# Minibinder variants against the rRNA maturation RNase YbeY

The target was the rRNA maturation RNase YbeY from Candidatus Giovannonibacteria.

Target sequence: MLSIVKISKAKIPRFPYHAMMEKVLGGKYDLEVIFATPAMIKKIYRKNTNVLSFNLSGAQGQIFLEPNLIKKEAPLYNRSFRDHLWALYVHGLLHLQGFTHSRGMEIMEKKLCRGI

Starting binder: HSIFVRFVLKILRKVASVLTGSARERELRKLVEAIIKAIEEAEKKKPAEESEAFAKKALRDHPEVFDAIERFADINQ

Modelled complex:
């Protein structure tokens, strides 16, 4: 199950969020994706960040994405806002799958993003 | 019901579930569980905006719990 919660007023790019979640996490995973404001993220994490994930259980998780920061950062990665947001969503999914910041994760992230 | 309170309660329940080792962790878990209970009671009795403010205050009043949330998020990021 994928639930999308739009707190941010930013226009959210259309992507196959559900299909990618199923590919990475499987069809029995319950994911909440929250498009958050900086204020909301700071209340949970005490500072703003582009992506924040919580693995709540083996089959349940949350990904917070902050679109304003993602938009500001995108040129630094030579990406559009649309492409940078998608890359960070896939990054969040890989963290929930059990990847750590590693070369294997970077390789998998690039592989998953190429088909989009 | 407040969307913020719902997310915070899910996070706090996870934090409590991993605080199982040392005596210090067990005491912190008891505090987290008490905060969860207090927020749940507030949500039953108060409008969503007031229950959200209560939850924010509870986190600010207990920086060791807030630190635990941040460490849990860092591990998953």
């Amino acid at each position: 199950m994928l639930s999308i919660v739009k707190i941010s007023k930013a226009k959210i790019p259309r992507f196959p969020y559900h299909a990618m979640m199923e590919k990475v996490l499987g069809g029995k995973y319950d994911l909440e994706v929250i498009f958050a404001t900086p204020a909301m993220i700071k209340k949970i994490y005490r500072k703003n960040t582009n992506v924040l994930s919580f693995n709540l259980s083996g089959a349940q998780g949350q990904i917070f994405l902050e679109p304003n920061l993602i938009k500001k950062e995108a040129p630094l990665y030579n990406r559009s806002f649309r492409d940078h947001l998608w890359a960070l969503y896939v990054h969040g999914l890989l963290h929930l799958q059990g990847f750590t910041h590693s070369r294997g994760m970077e390789i998998m992230e690039k592989k998953l993003c190429r088909g989009i | 019901h407040s969307i913020f309170v719902r997310f915070v309660l899910k996070i706090l329940r996870k934090v409590a579930s991993v605080l199982t080792g040392s005596a210090r962790e067990r005491e912190l878990r008891k505090l987290v569980e008490a905060i969860i209970k207090a927020i749940e009671e507030a949500e039953k009795k108060k409008p969503a905006e007031e229950s959200e403010a209560f939850a924010k205050k509870a986190l600010r009043d207990h920086p060791e719990v807030f630190d635990a949330i941040e460490r849990f998020a860092d591990i998953n990021q």

None of these binders was made or assayed; all structures and binding outcomes are computed predictions.

## K to R at position 14

The binder's K14, in helix 1, rested against target L56. Given R here, the binder was predicted to bind about as before. R14 kept that contact and hydrogen-bonded to the backbone of target N55, apparently to little benefit, so K14 stayed.

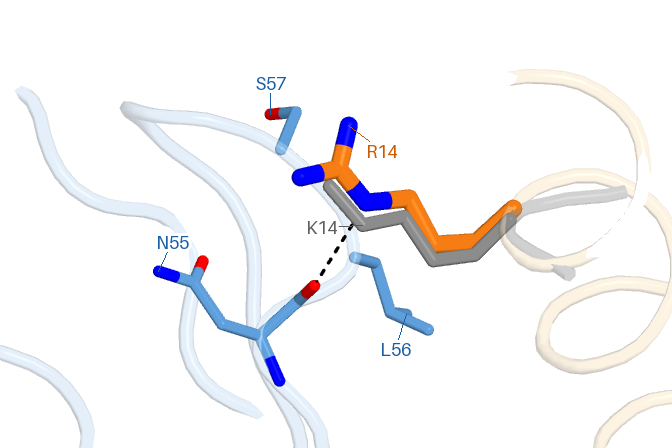
K to R at position 14 with target N55, L56 and S57; the old side chain is gray, the new one orange and target residues blue. In every panel, a dashed line is a polar contact in that particular model; the discussion ignores those that don't recur across predictions.

## F to W at position 7 and N to Y at position 76

F7 in binder helix 1 contacted target V5, E32, I34, M40 and F64, while N76 in the binder's tail grazed target H95. The predicted effect of replacing them with W and Y was neutral. W7 additionally reached target I7 and hydrogen-bonded to E32, and Y76 met target Y77, L88 and H91. More contact did not mean a better design, and neither replacement was kept.

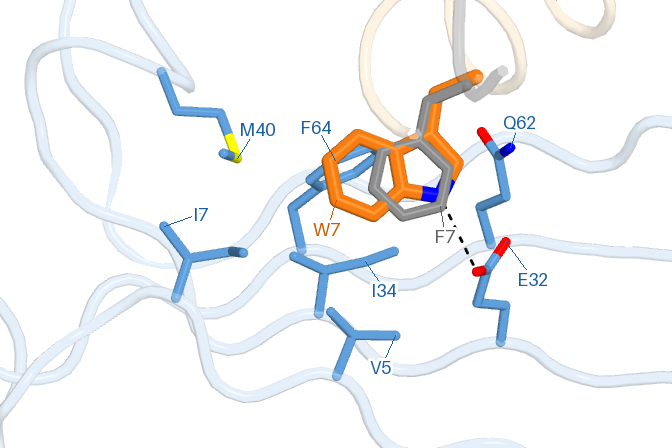
F to W at position 7 among target V5, I7, E32, I34, M40, Q62 and F64.

## L to E at position 59

L59, in binder helix 3, only brushed target K43. With E there, the predicted advantage went heavily to the best design so far. The variant could not be placed reliably on the target and was dropped. So slight a contact does not explain this; leucine may have supported the binder's own fold.

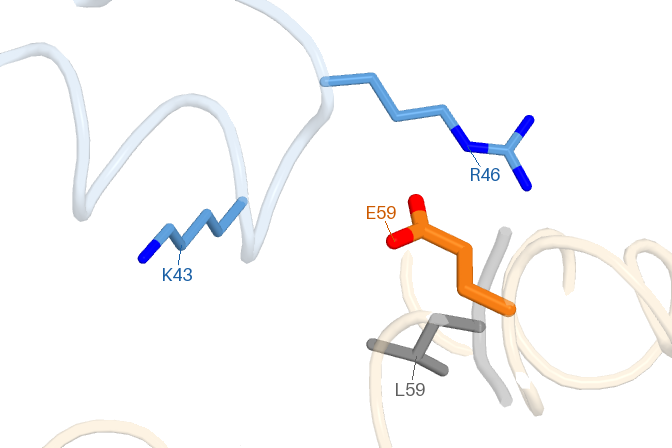
L to E at position 59 near target K43 and R46.

## Q to E at position 77

The binder's last residue, Q77, made a backbone hydrogen bond to target H101. The E variant was modelled to perform like the best design so far and was not retained. E77 had no stable target contact, suggesting that the bond was dispensable.

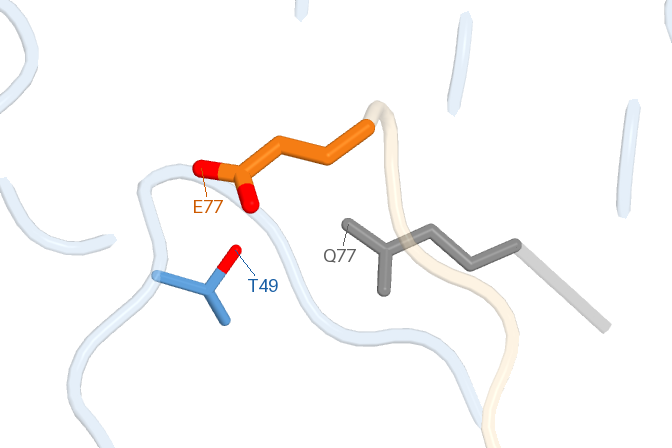
Q to E at position 77 near target T49, with the old binder overlaid on the new pose.

## E to F at position 70

E70, in binder helix 4, lay against target Y45 and formed a salt bridge with R46. The predicted consequence of F was greatly weakened binding, so E70 stayed. No dependable bound arrangement emerged, plausibly because an uncharged ring could not replace the pairing with arginine.

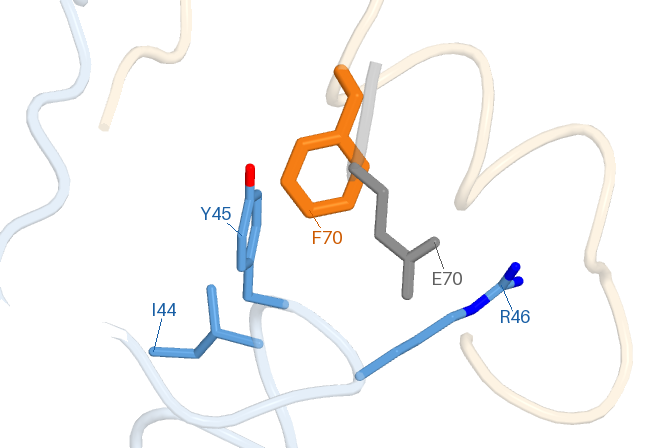
E to F at position 70 beside target I44, Y45 and R46.

## K to H at position 10

K10, in binder helix 1, formed a salt bridge with target E32 and touched L56. I read the prediction for H as a large loss for binding. The variant had no convincing placement and was discarded. Histidine, shorter and mostly uncharged, probably could not sustain the salt bridge.

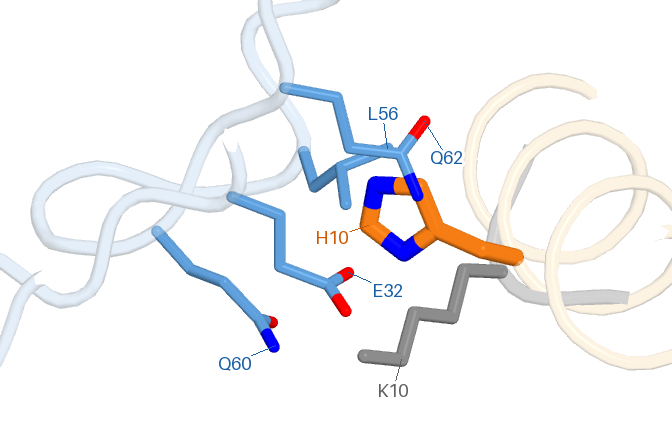
K to H at position 10, overlaid on the earlier pose, with target E32, L56, Q60 and Q62.

## F to L at position 7

The binder's F7 sat against target M40 and the strand residues V5, E32, I34 and F64. Given L instead, the binder was expected to bind far better, and this became the best design so far. L7 retained target I34 and F64 and made a backbone hydrogen bond to Q62. Binder V8 also reached target I44, and binder I11 reached target F64. Removing the ring may have let helix 1 settle more closely.

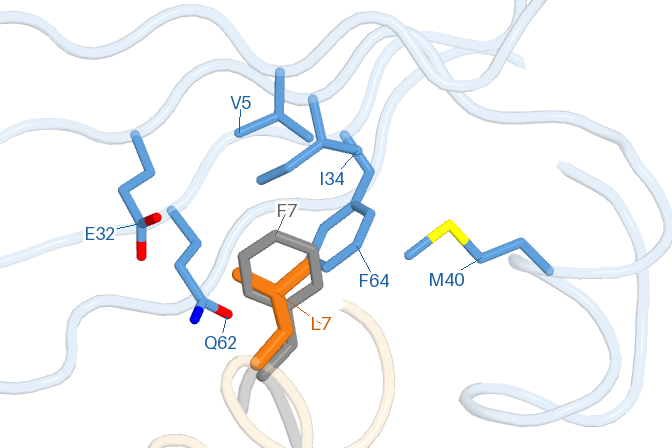
F to L at position 7 among target V5, E32, I34, M40, Q62 and F64.

## F to L at position 66

F66, in binder helix 4, contacted target K43, I44 and R46. The computed verdict on L was favorable, and it was carried forward with L7. L66 kept target I44 and R46, while binder I11 gained contact with target Q62. The smaller hydrophobic side chain probably fitted more easily at the end of the target helix.

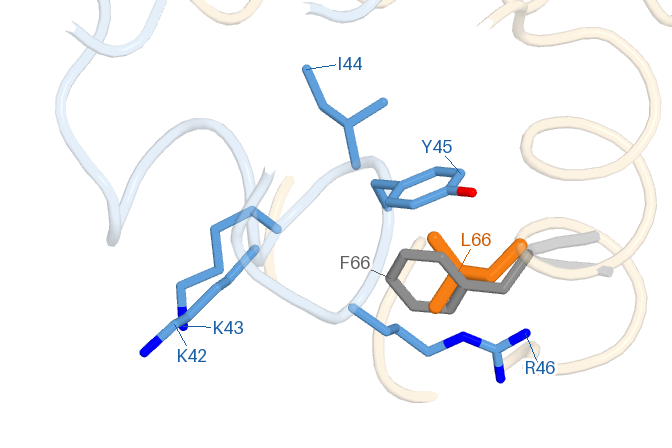
F to L at position 66 beside target K42, K43, I44, Y45 and R46.

## F to L at position 4 and Q to S at position 77

F4 in binder helix 1 now covered target M40, K43 and I44, and binder Q77 skimmed target N50 and Y77. Against the variant with L and S, the best design so far held a large predicted advantage and was retained. S77 hydrogen-bonded to target H101, but L4 lost target I44 and binder I11 lost target Q62. Reduced hydrophobic coverage was a plausible cause, although neither replacement was tried alone.

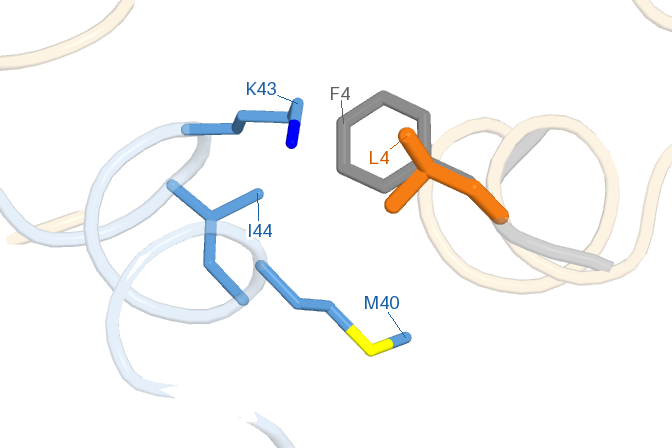
F to L at position 4 against target M40, K43 and I44.

## D to K at position 74

D74, in the binder's tail, bonded backbone to backbone with target S53 and touched H95. With K, predicted performance was similar to the best design so far, and D74 stayed. Both contacts survived the charge reversal, probably because neither depended on charge.

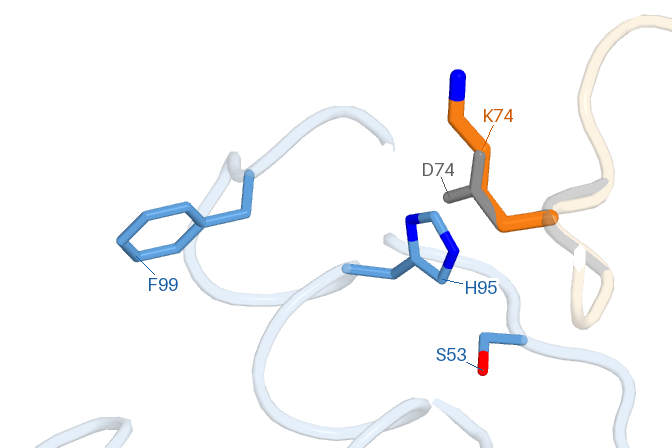
D to K at position 74 with target S53, H95 and F99.

## I to W at position 11

I11, in binder helix 1, nestled among target I44, F54, Q62 and F64. Replacing it with W sharply weakened predicted binding, and the variant was set aside. No trustworthy complex resulted; tryptophan was probably too bulky for this site.

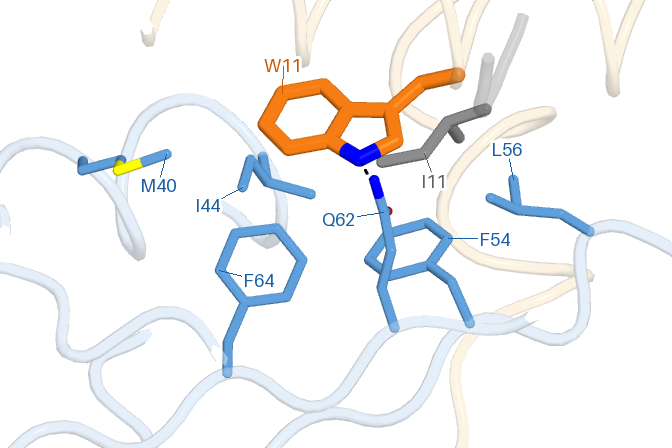
I to W at position 11 among target M40, I44, F54, L56, Q62 and F64.

## L to I at position 7 and N to Q at position 76

Binder L7 contacted target I34, F64 and Q62, while binder N76 touched target L88 and hydrogen-bonded to H91. I saw the change to I and Q as a non-event for predicted binding, and neither was kept. I7 in the binder reproduced leucine's contacts, consistent with a preference for aliphatic side chains there. Q76 still touched target L88 and H91 but hydrogen-bonded to N50 instead.

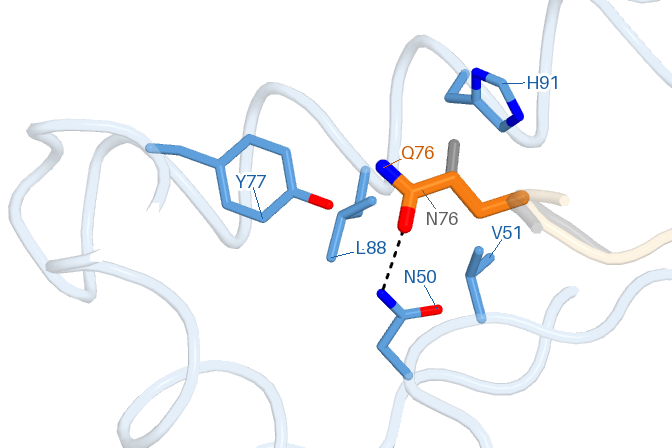
N to Q at position 76 with target N50, V51, Y77, L88 and H91.

## L to S at position 59 and P to S at position 63

Binder L59 and P63, in helices 3 and 4, made glancing contact with target K43 and R46, respectively. Given S at both, the binder was predicted to bind far worse, so both originals stayed. Its placement became uncertain, which those marginal contacts do not explain. The binder's fold may have suffered from either replacement or both.

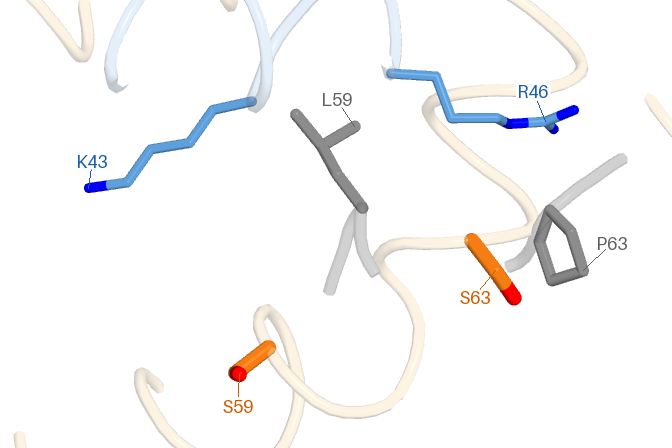
L to S at position 59 and P to S at position 63 near target K43 and R46.

## D to A at position 74

Binder D74 paired with the backbone of target S53 and leaned on H95. For A, the computed call was neutral, and it was not adopted. Both contacts persisted, as with lysine, suggesting that the backbone mattered most here.

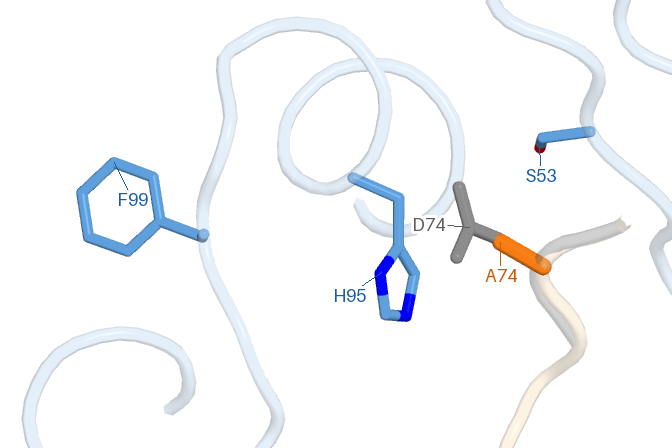
D to A at position 74 with target S53, H95 and F99.

## K to R at position 14, alongside L7 and L66

Binder K14 still lay against target L56. Comparing R with the best design so far gave a predicted tie, so K14 remained. R14 again kept that contact and added a hydrogen bond to the backbone of target N55, without evident benefit.

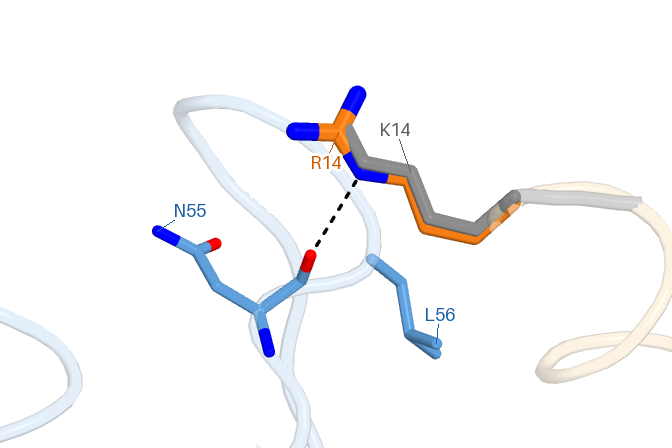
K to R at position 14 beside target N55 and L56.

## E to F at position 70, alongside L7 and L66

Binder E70 still touched target Y45 and paired with R46. The F variant was predicted to underperform the best design so far by a wide margin and was dropped. F70 kept target Y45 but lost the salt bridge, and binder I11 lost target Q62. This again pointed to a need for the charge pair.

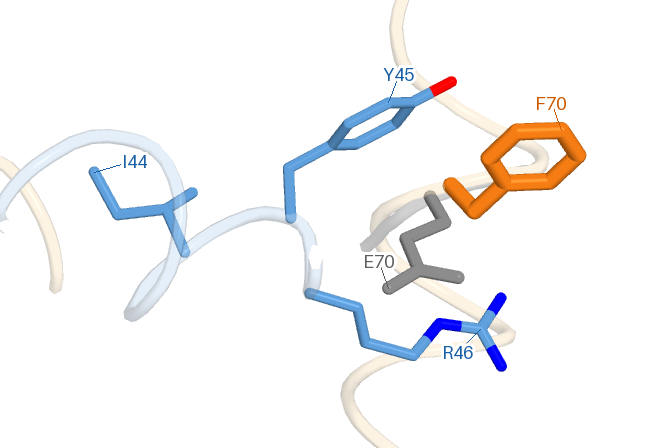
E to F at position 70 with target I44, Y45 and R46.

## F to N at position 72 and I to S at position 75

F72 in binder helix 4 rested on target F54 and N55, and I75 in the tail on target Y45. Replacing them with N and S strengthened predicted binding, and both were kept. N72 only grazed target S53 and F54. S75 stayed against target Y45, hydrogen-bonded to it, and made backbone hydrogen bonds to target H95 and H101. Binder K14, I69 and E70 gained contacts with target N55, I44 and R46, respectively. The new hydrogen bonds may have outweighed the lost aromatic contact, but neither replacement could be credited alone.

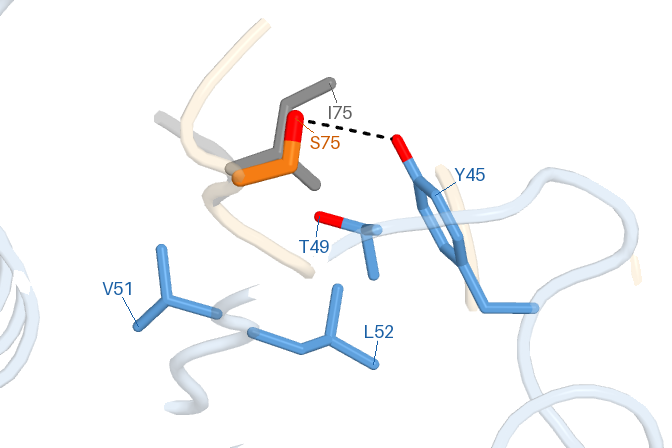
I to S at position 75 with target Y45, T49, V51 and L52.

## The final design and the target's preferences

The best design overall carried L7, L66, N72 and S75. It was predicted to bind far better than the start, with a confidently modelled interface.

Final binder: HSIFVRLVLKILRKVASVLTGSARERELRKLVEAIIKAIEEAEKKKPAEESEAFAKKALRDHPEVLDAIERNADSNQ

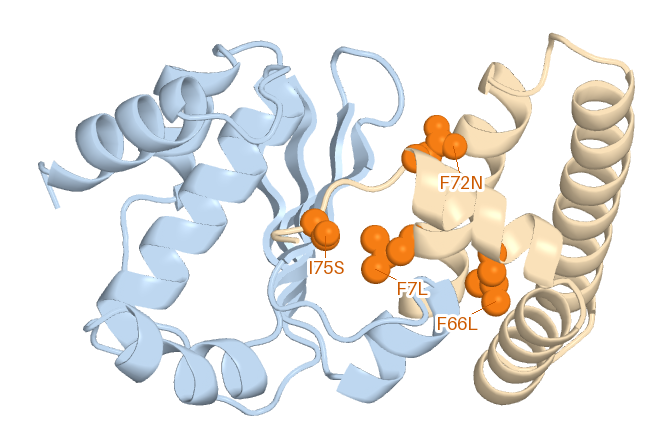
The final complex, with the target pale blue, the binder pale orange and side chains that differ from the start as orange spheres.

In binder helix 1, the predictions favored medium-sized aliphatic residues: L, or probably I, at position 7 against target I34 and F64, and I at position 11 against target F54 and F64. Aromatics fared worse at both, whereas F4 seemed worth keeping over target M40, K43 and I44. In helix 4, L suited position 66 better than F.

They also favored a positive side chain at position 10 for target E32, a negative one at position 70 for target R46, and the polar pair N72 and S75, with serine bonding to target Y45. Position 74 tolerated varied side chains while its backbone paired with target S53. The changes to avoid were breaking either salt bridge, crowding position 11 and making L59 polar, despite how little it touched the target.